Nanobody variants against the helical surface of CHCHD7

The surface covered by this nanobody lies on coiled-coil-helix-coiled-coil-helix domain-containing protein 7 (CHCHD7) from Sauria. It consists mainly of helices, where leucine and tyrosine side chains sit among lysines, together with a loop at the C-terminal end of the chain. All structures and binding outcomes described here are computed predictions, and none is measured by experiment.

Target sequence: MTLHRGVIFKVPPQTNIFMPRKLQRLRDHDINPCLVEADASSKCMDKNNYNRDACTLYFLKYKSCKKFWNGIVMQRRKDGIKPDMPTAEEREKILASIGRIPY

Starting nanobody sequence: EVQLVESGGGLVQPGRSLTLSCAASGFGYNFPPLGWYRQAPGKQRELVAAIDPDSTFYADSVKGRFTISRDNAKNSIYLQMNSLRPEDTALYYCAALDDETNTLYWGQGTQVTVSS

Co-folded model of the target and the binder:
Amino acid sequence: MTLHRGVIFKVPPQTNIFMPRKLQRLRDHDINPCLVEADASSKCMDKNNYNRDACTLYFLKYKSCKKFWNGIVMQRRKDGIKPDMPTAEEREKILASIGRIPY
Amino acid sequence: EVQLVESGGGLVQPGRSLTLSCAASGFGYNFPPLGWYRQAPGKQRELVAAIDPDSTFYADSVKGRFTISRDNAKNSIYLQMNSLRPEDTALYYCAALDDETNTLYWGQGTQVTVSS
Repeated sequence: MTLHRGVIFKVPPQTNIFMPRKLQRLRDHDINPCLVEADASSKCMDKNNYNRDACTLYFLKYKSCKKFWNGIVMQRRKDGIKPDMPTAEEREKILASIGRIPY
Repeated sequence: EVQLVESGGGLVQPGRSLTLSCAASGFGYNFPPLGWYRQAPGKQRELVAAIDPDSTFYADSVKGRFTISRDNAKNSIYLQMNSLRPEDTALYYCAALDDETNTLYWGQGTQVTVSS
């Protein structure tokens, strides 16, 4: 998230060169598949006056989420599958095939 | 319904060992982040140890003496407490993060008292 010119929690389009704004937003979500976990960590810190120890388990969940998806990316690169980071739809199918959240 | 059941607390002499257990149930997945916290009388609850699939984390005051471990098949964690000191006296809580609600759940606690 950039804070350019007072834009706060908005996720601006990453680029308009190649893609419509709707497609750019999907690619923004595709960059970080762990936004829910990151948000939960931030909310915990806000509620606990930034006491990091109170929020350690939230940080661990975010870390585990990132590790899981990085593992998927690495396997897809090895297999020659594009895009490297699965799309939002593909991620839903992967999680459904596992039958649970693995992180 | 999420449940955390601690066991293994008791009264021990300084220098002795105890093992705490915590069984977690009611989560929608197999691998919630889990940890041990403790609260001594008149003090804030503090992190003792935490575990995820890749790593463990310890408070400086217990590093080298306490070991956290996990049995994924039973959704349980353990805290091996060696070389116990009077300052380790506290109510020890198991904590777990539910992934569906992002809610931090606590057990009822198990008392550890280290006294001569």

Residues are numbered sequentially along each chain, without an antibody numbering scheme, and every mutation is in the binder. The starting nanobody serves as the current lead until a design outranks it.

1. The first design changes N to I at position 30, in CDR1, where the asparagine only grazes target R100. Predicted binding is essentially unmoved, and the mutation is not kept. The isoleucine rests against target R100 and P102 and forms a backbone-to-backbone hydrogen bond with I101, while binder L104 gains contact with target Y58. These added contacts bring no evident advantage.

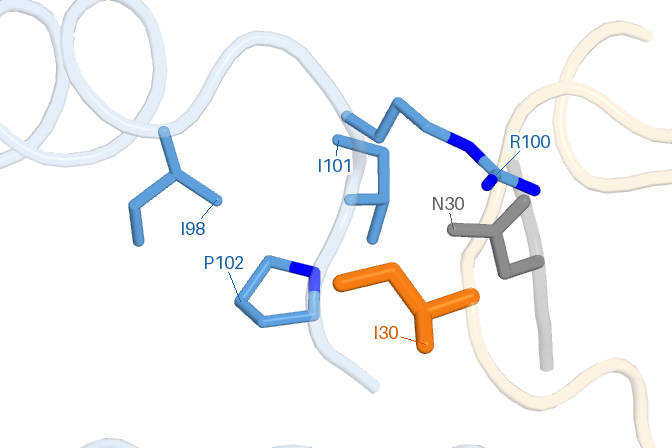
N to I at position 30, with the old side chain in gray, the new one in orange, and target I98, R100, I101 and P102 in blue. Only one of the repeated predictions is pictured each time, with dashes for its possible hydrogen bonds; a bond that most other predictions lack is treated as absent in the text.

2. G to Y at position 35 replaces a CDR1 glycine in marginal contact with target L57. In this variant, predicted recognition of the target is poorer than in the current lead. The binder cannot be placed reliably, possibly because there is no room for an aromatic ring so near the helix.

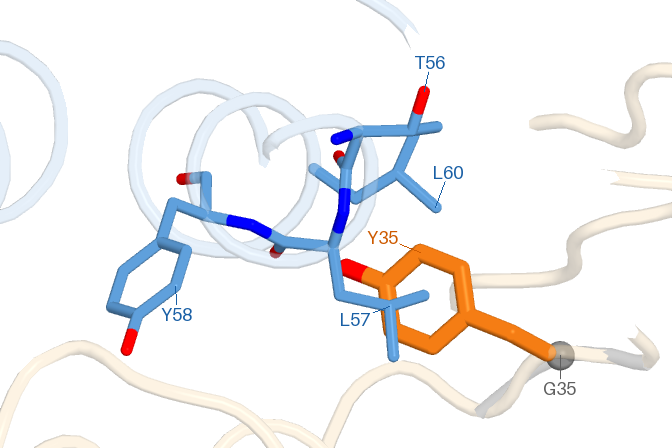
G to Y at position 35, overlaid on the earlier pose beside target T56, L57, Y58 and L60.

3. P to D at position 33 alters a CDR1 proline that lies against target L57 and K61. The computed verdict on this variant is detrimental, and the current lead stands. No dependable pose emerges. A likely explanation is the cost of burying a carboxylate against leucine, even with a lysine nearby.

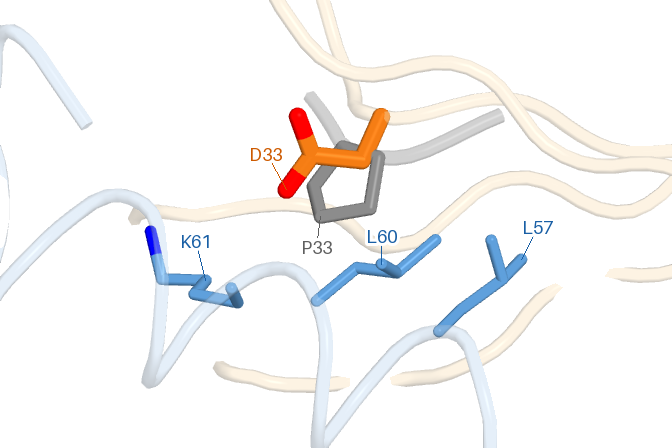
P to D at position 33, with target L57, L60 and K61.

4. This design combines N to G at position 30 with D to E at position 54. The asparagine brushes target R100, and the CDR2 aspartate contacts target K67. The prediction is neutral, so neither mutation is retained. The glycine remains peripheral, the glutamate adds a salt bridge to K67, and binder L104 meets target Y58. If exposed to water, such a bridge may be worth little.

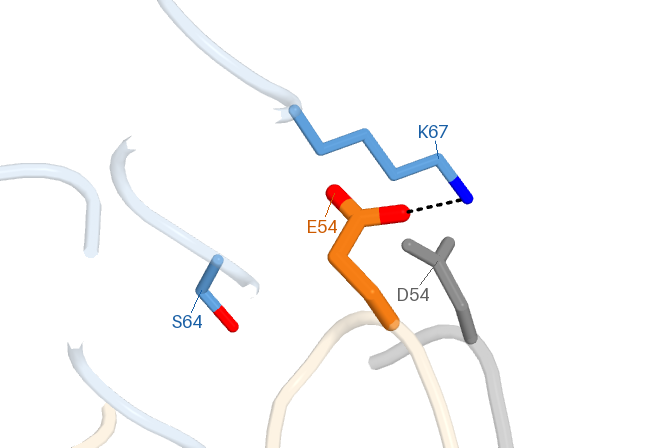
D to E at position 54, with target S64 and K67.

5. N to P at position 102 changes a CDR3 residue that touches target A40 and hydrogen bonds through its backbone to target Y58. The mutation moves predicted binding neither up nor down and is set aside. The proline lies instead against target K43, C44 and K47. The backbone of binder D98 now bonds to Y58, binder D52 and S55 bond to target S64, and binder D54 leaves target K67. The gains and losses appear to cancel.

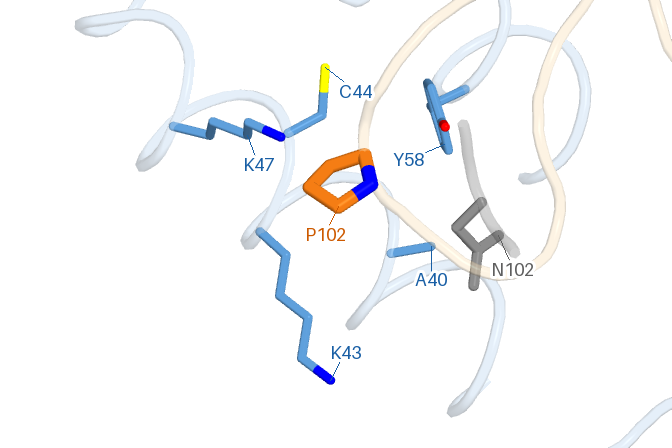
N to P at position 102, with the old binder overlaid on the new pose near target A40, K43, C44, K47 and Y58.

6. N to L at position 102 replaces the same asparagine, next to target A40 and Y58. Modelled recognition improves, and this design becomes the current lead. The leucine preserves both interactions and also reaches target V36 and K61, while binder L104 settles against Y58. A larger nonpolar side chain probably suits this patch of valine, alanine and the hydrocarbon stem of lysine.

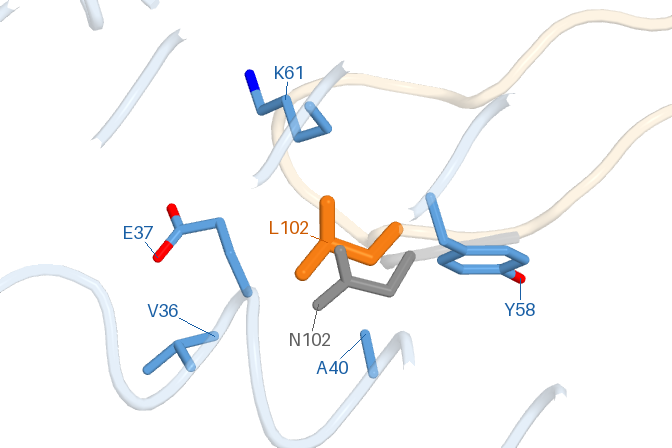
N to L at position 102, with target V36, E37, A40, Y58 and K61.

7. A to L at position 95 enlarges a CDR3 residue that just reaches target L57. The variant is predicted to be severely detrimental and is discarded. It has no reliable pose from which to read contacts, but leucine may crowd the interface or disturb the base of CDR3.

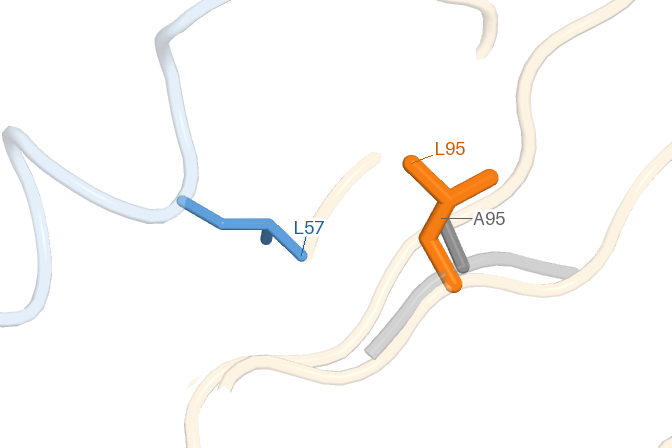
A to L at position 95, with target L57.

8. N to P at position 30 is paired with P to V at position 33. In the current lead, the asparagine hydrogen bonds to the backbone of target I101, and the proline contacts target L57 and K61. The computed result is a tie, leaving the lead in place. The new proline rests on target R100, and the valine adds target L60. Binder Y37, D99 and L102 gain contacts with target L57, I101 and E37, respectively. The extra packing may offset the lost hydrogen bond.

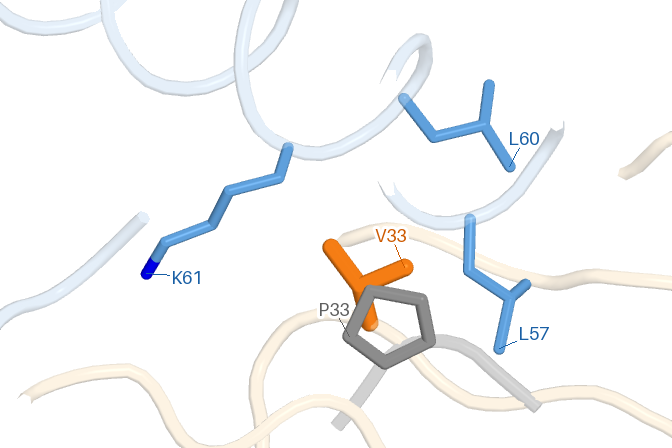
P to V at position 33, with target L57, L60 and K61.

9. P to V at position 33 now accompanies D to Y at position 99. The proline sits on target L57 and K61, and the CDR3 aspartate forms a salt bridge with that lysine. Together the mutations push predicted binding downward, and both are dropped. The valine again adds target L60, while the tyrosine lies against target K61 and Y103. Loss of the charge pair is a plausible cause, although this design does not isolate it.

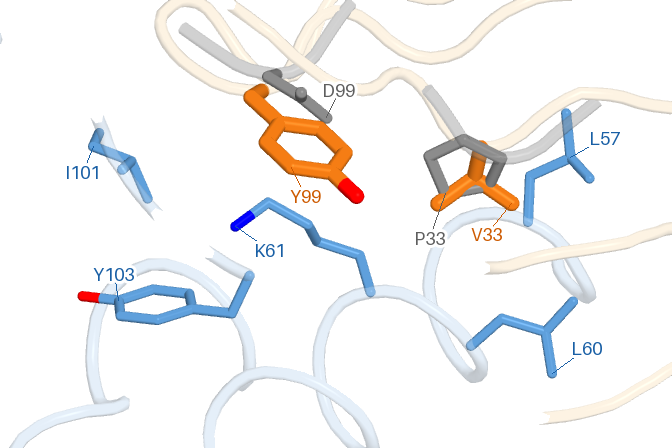
P to V at position 33 and D to Y at position 99, with target L57, L60, K61, I101 and Y103.

10. F to W at position 57 enlarges a CDR2 aromatic that contacts target T56 in the current lead. Expected recognition matches that of the lead, which is retained. The tryptophan covers target D53 as well, but binder Y37 and L47 lose their contacts with D53. Binder D52 and S55 gain polar interactions with target K63, and binder L102 reaches target E37. The larger ring seems to trade one set of contacts for another.

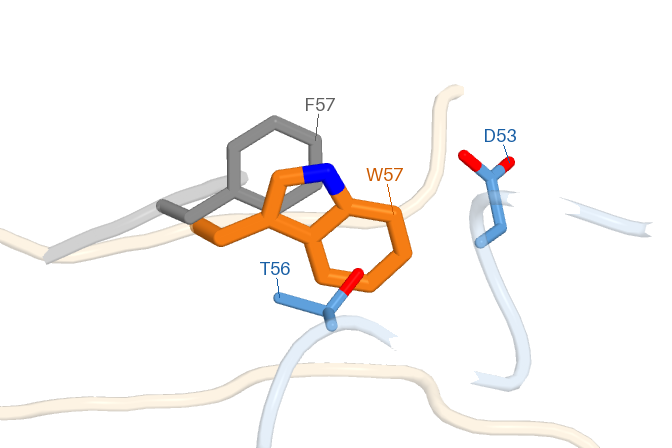
F to W at position 57, with target D53 and T56.

11. Y to R at position 29 comes with S to T at position 55. The CDR1 tyrosine leans on target R100, and the CDR2 serine skims target L60 and K63. The pair is inconsequential in the prediction and is not carried forward. The arginine only grazes target G99 and R100, the threonine packs against L60, and binder D54 loses target K67. These contacts may be secondary, or their changes may balance.

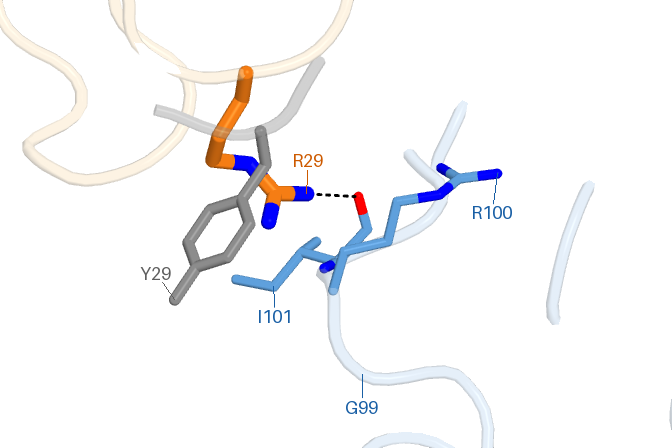
Y to R at position 29, with target G99, R100 and I101.

12. P to V at position 33 is combined with L to M at position 34, in CDR1. The proline contacts target L57 and K61, whereas the leucine scarcely meets L57. The prediction is a gain, making this the current lead. The valine adds target L60, the methionine stays marginal, and the pose shifts. Binder P32 meets target Y103 as binder Y29 leaves target R100. Binder D99 contacts target I101 and exchanges its salt bridge to target K61 for a backbone hydrogen bond. Since the other valine designs bring no gain, methionine may help by reseating the loop, but neither mutation is tested alone.

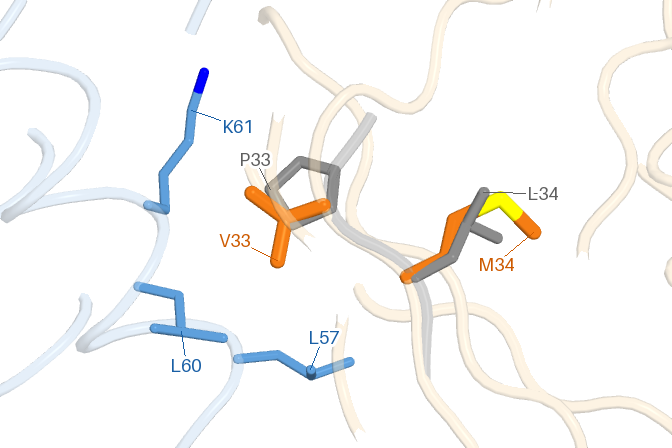
P to V at position 33 and L to M at position 34, with the old binder overlaid on the new pose near target L57, L60 and K61.

13. D to G at position 98 removes a CDR3 side chain at the fringe of target R5 and K61. Predicted binding stays about level, and the aspartate is kept. The glycine retains only a faint contact with K61, suggesting that this side chain contributes little to the interface.

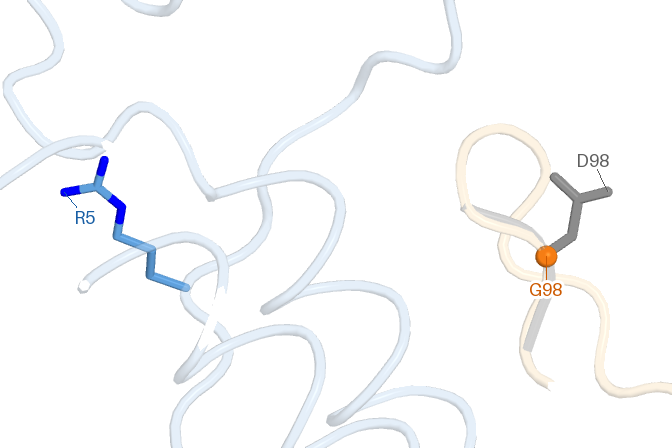
D to G at position 98, with target R5.

14. P to N at position 32 replaces the CDR1 proline lying against target Y103. Predicted recognition is better in this variant, which takes over as the current lead. The asparagine keeps that contact and hydrogen bonds to the backbone of target I101. Binder D99 recovers its salt bridge with target K61 in place of the backbone bond. The amide probably helps by satisfying an exposed backbone group in the target loop.

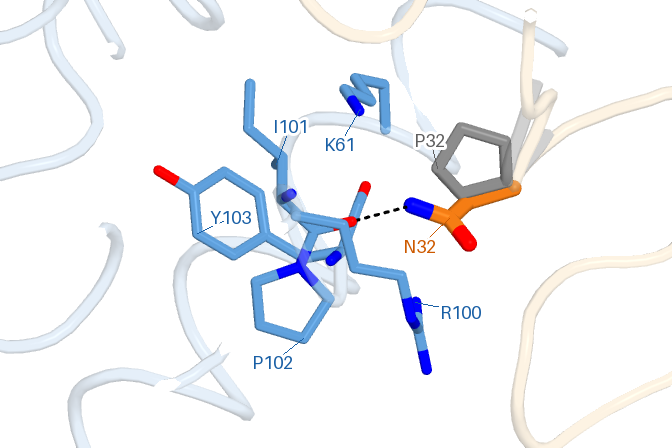
P to N at position 32, with target K61, R100, I101, P102 and Y103.

15. D to E at position 99 is paired with L to V at position 102. The aspartate bridges to target K61 and touches I101, while the leucine covers target V36, E37, A40 and K61 and bonds through its backbone to Y58. The computed effect is strongly detrimental, and the lead is unchanged. The glutamate keeps I101 but has a backbone hydrogen bond to K61 instead of the salt bridge. The valine loses V36 and touches Y58 without bonding to it. Side-chain length and shape appear to matter, though the penalty cannot be assigned to either position.

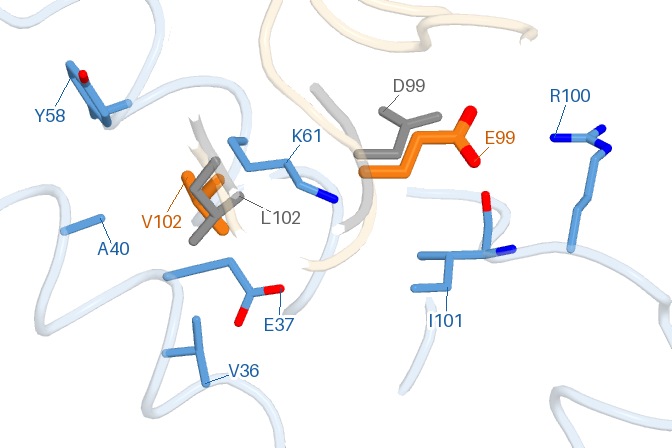
D to E at position 99 and L to V at position 102, with target V36, E37, A40, Y58, K61, R100 and I101.

16. D to Q at position 54 accompanies L to Q at position 102. The aspartate forms a salt bridge with target K67, and the leucine occupies the patch around target V36 and A40. The prediction is a loss, and neither mutation is adopted. Binder Q54 touches K67 without the charge pair, and binder Q102 keeps the bond to target Y58 but loses V36. Either change could be responsible. New contacts from binder N32, D52 and F57 to target R100, S64 and T56, respectively, do not appear to compensate.

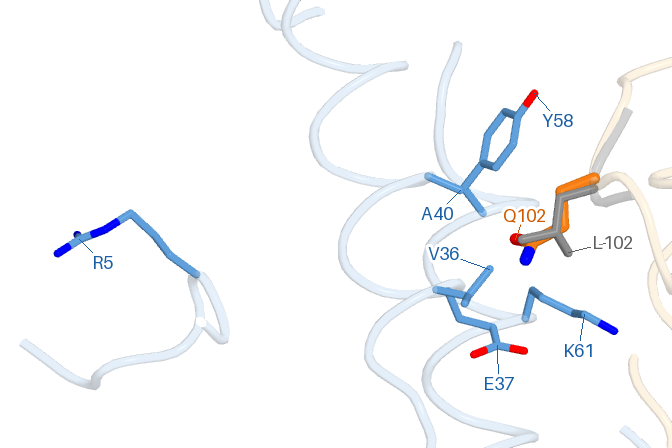
L to Q at position 102, with target R5, V36, E37, A40, Y58 and K61.

Design 14 ranks highest overall, with a confidently modelled interface and predicted binding far better than that of the starting nanobody. It carries P to N at position 32, P to V at position 33, L to M at position 34 and N to L at position 102.

Final sequence: EVQLVESGGGLVQPGRSLTLSCAASGFGYNFNVMGWYRQAPGKQRELVAAIDPDSTFYADSVKGRFTISRDNAKNSIYLQMNSLRPEDTALYYCAALDDETLTLYWGQGTQVTVSS

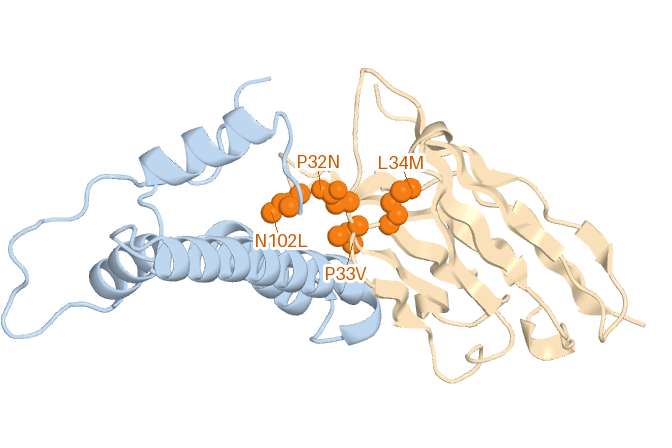
The final complex, with the target in pale blue, the binder in pale orange and the side chains that differ from the start as orange spheres.

The predictions favor a binder that covers target L57, Y58, L60 and the stem of K61 with nonpolar side chains, here binder V33, L97 and L104, with V33 favored in the company of M34. Leucine is the preferred residue of those tried at binder position 102, where it reaches target V36 and keeps the backbone bond to Y58. Around this core, the favored design places short polar side chains: binder N32 bonds to the backbone of target I101, and binder D99, D52 and D54 pair with target K61, K63 and K67, respectively. In the binder framework, Y37 bonds to the backbone of target D53, and L47 rests on D53 and T56.

The predictions disfavor bulky residues at binder positions 35 and 95, aspartate at position 33, and the paired mutations that give up D99 or L102. Additional contacts alone are an unreliable guide, since several designs gain them with no improvement in predicted binding.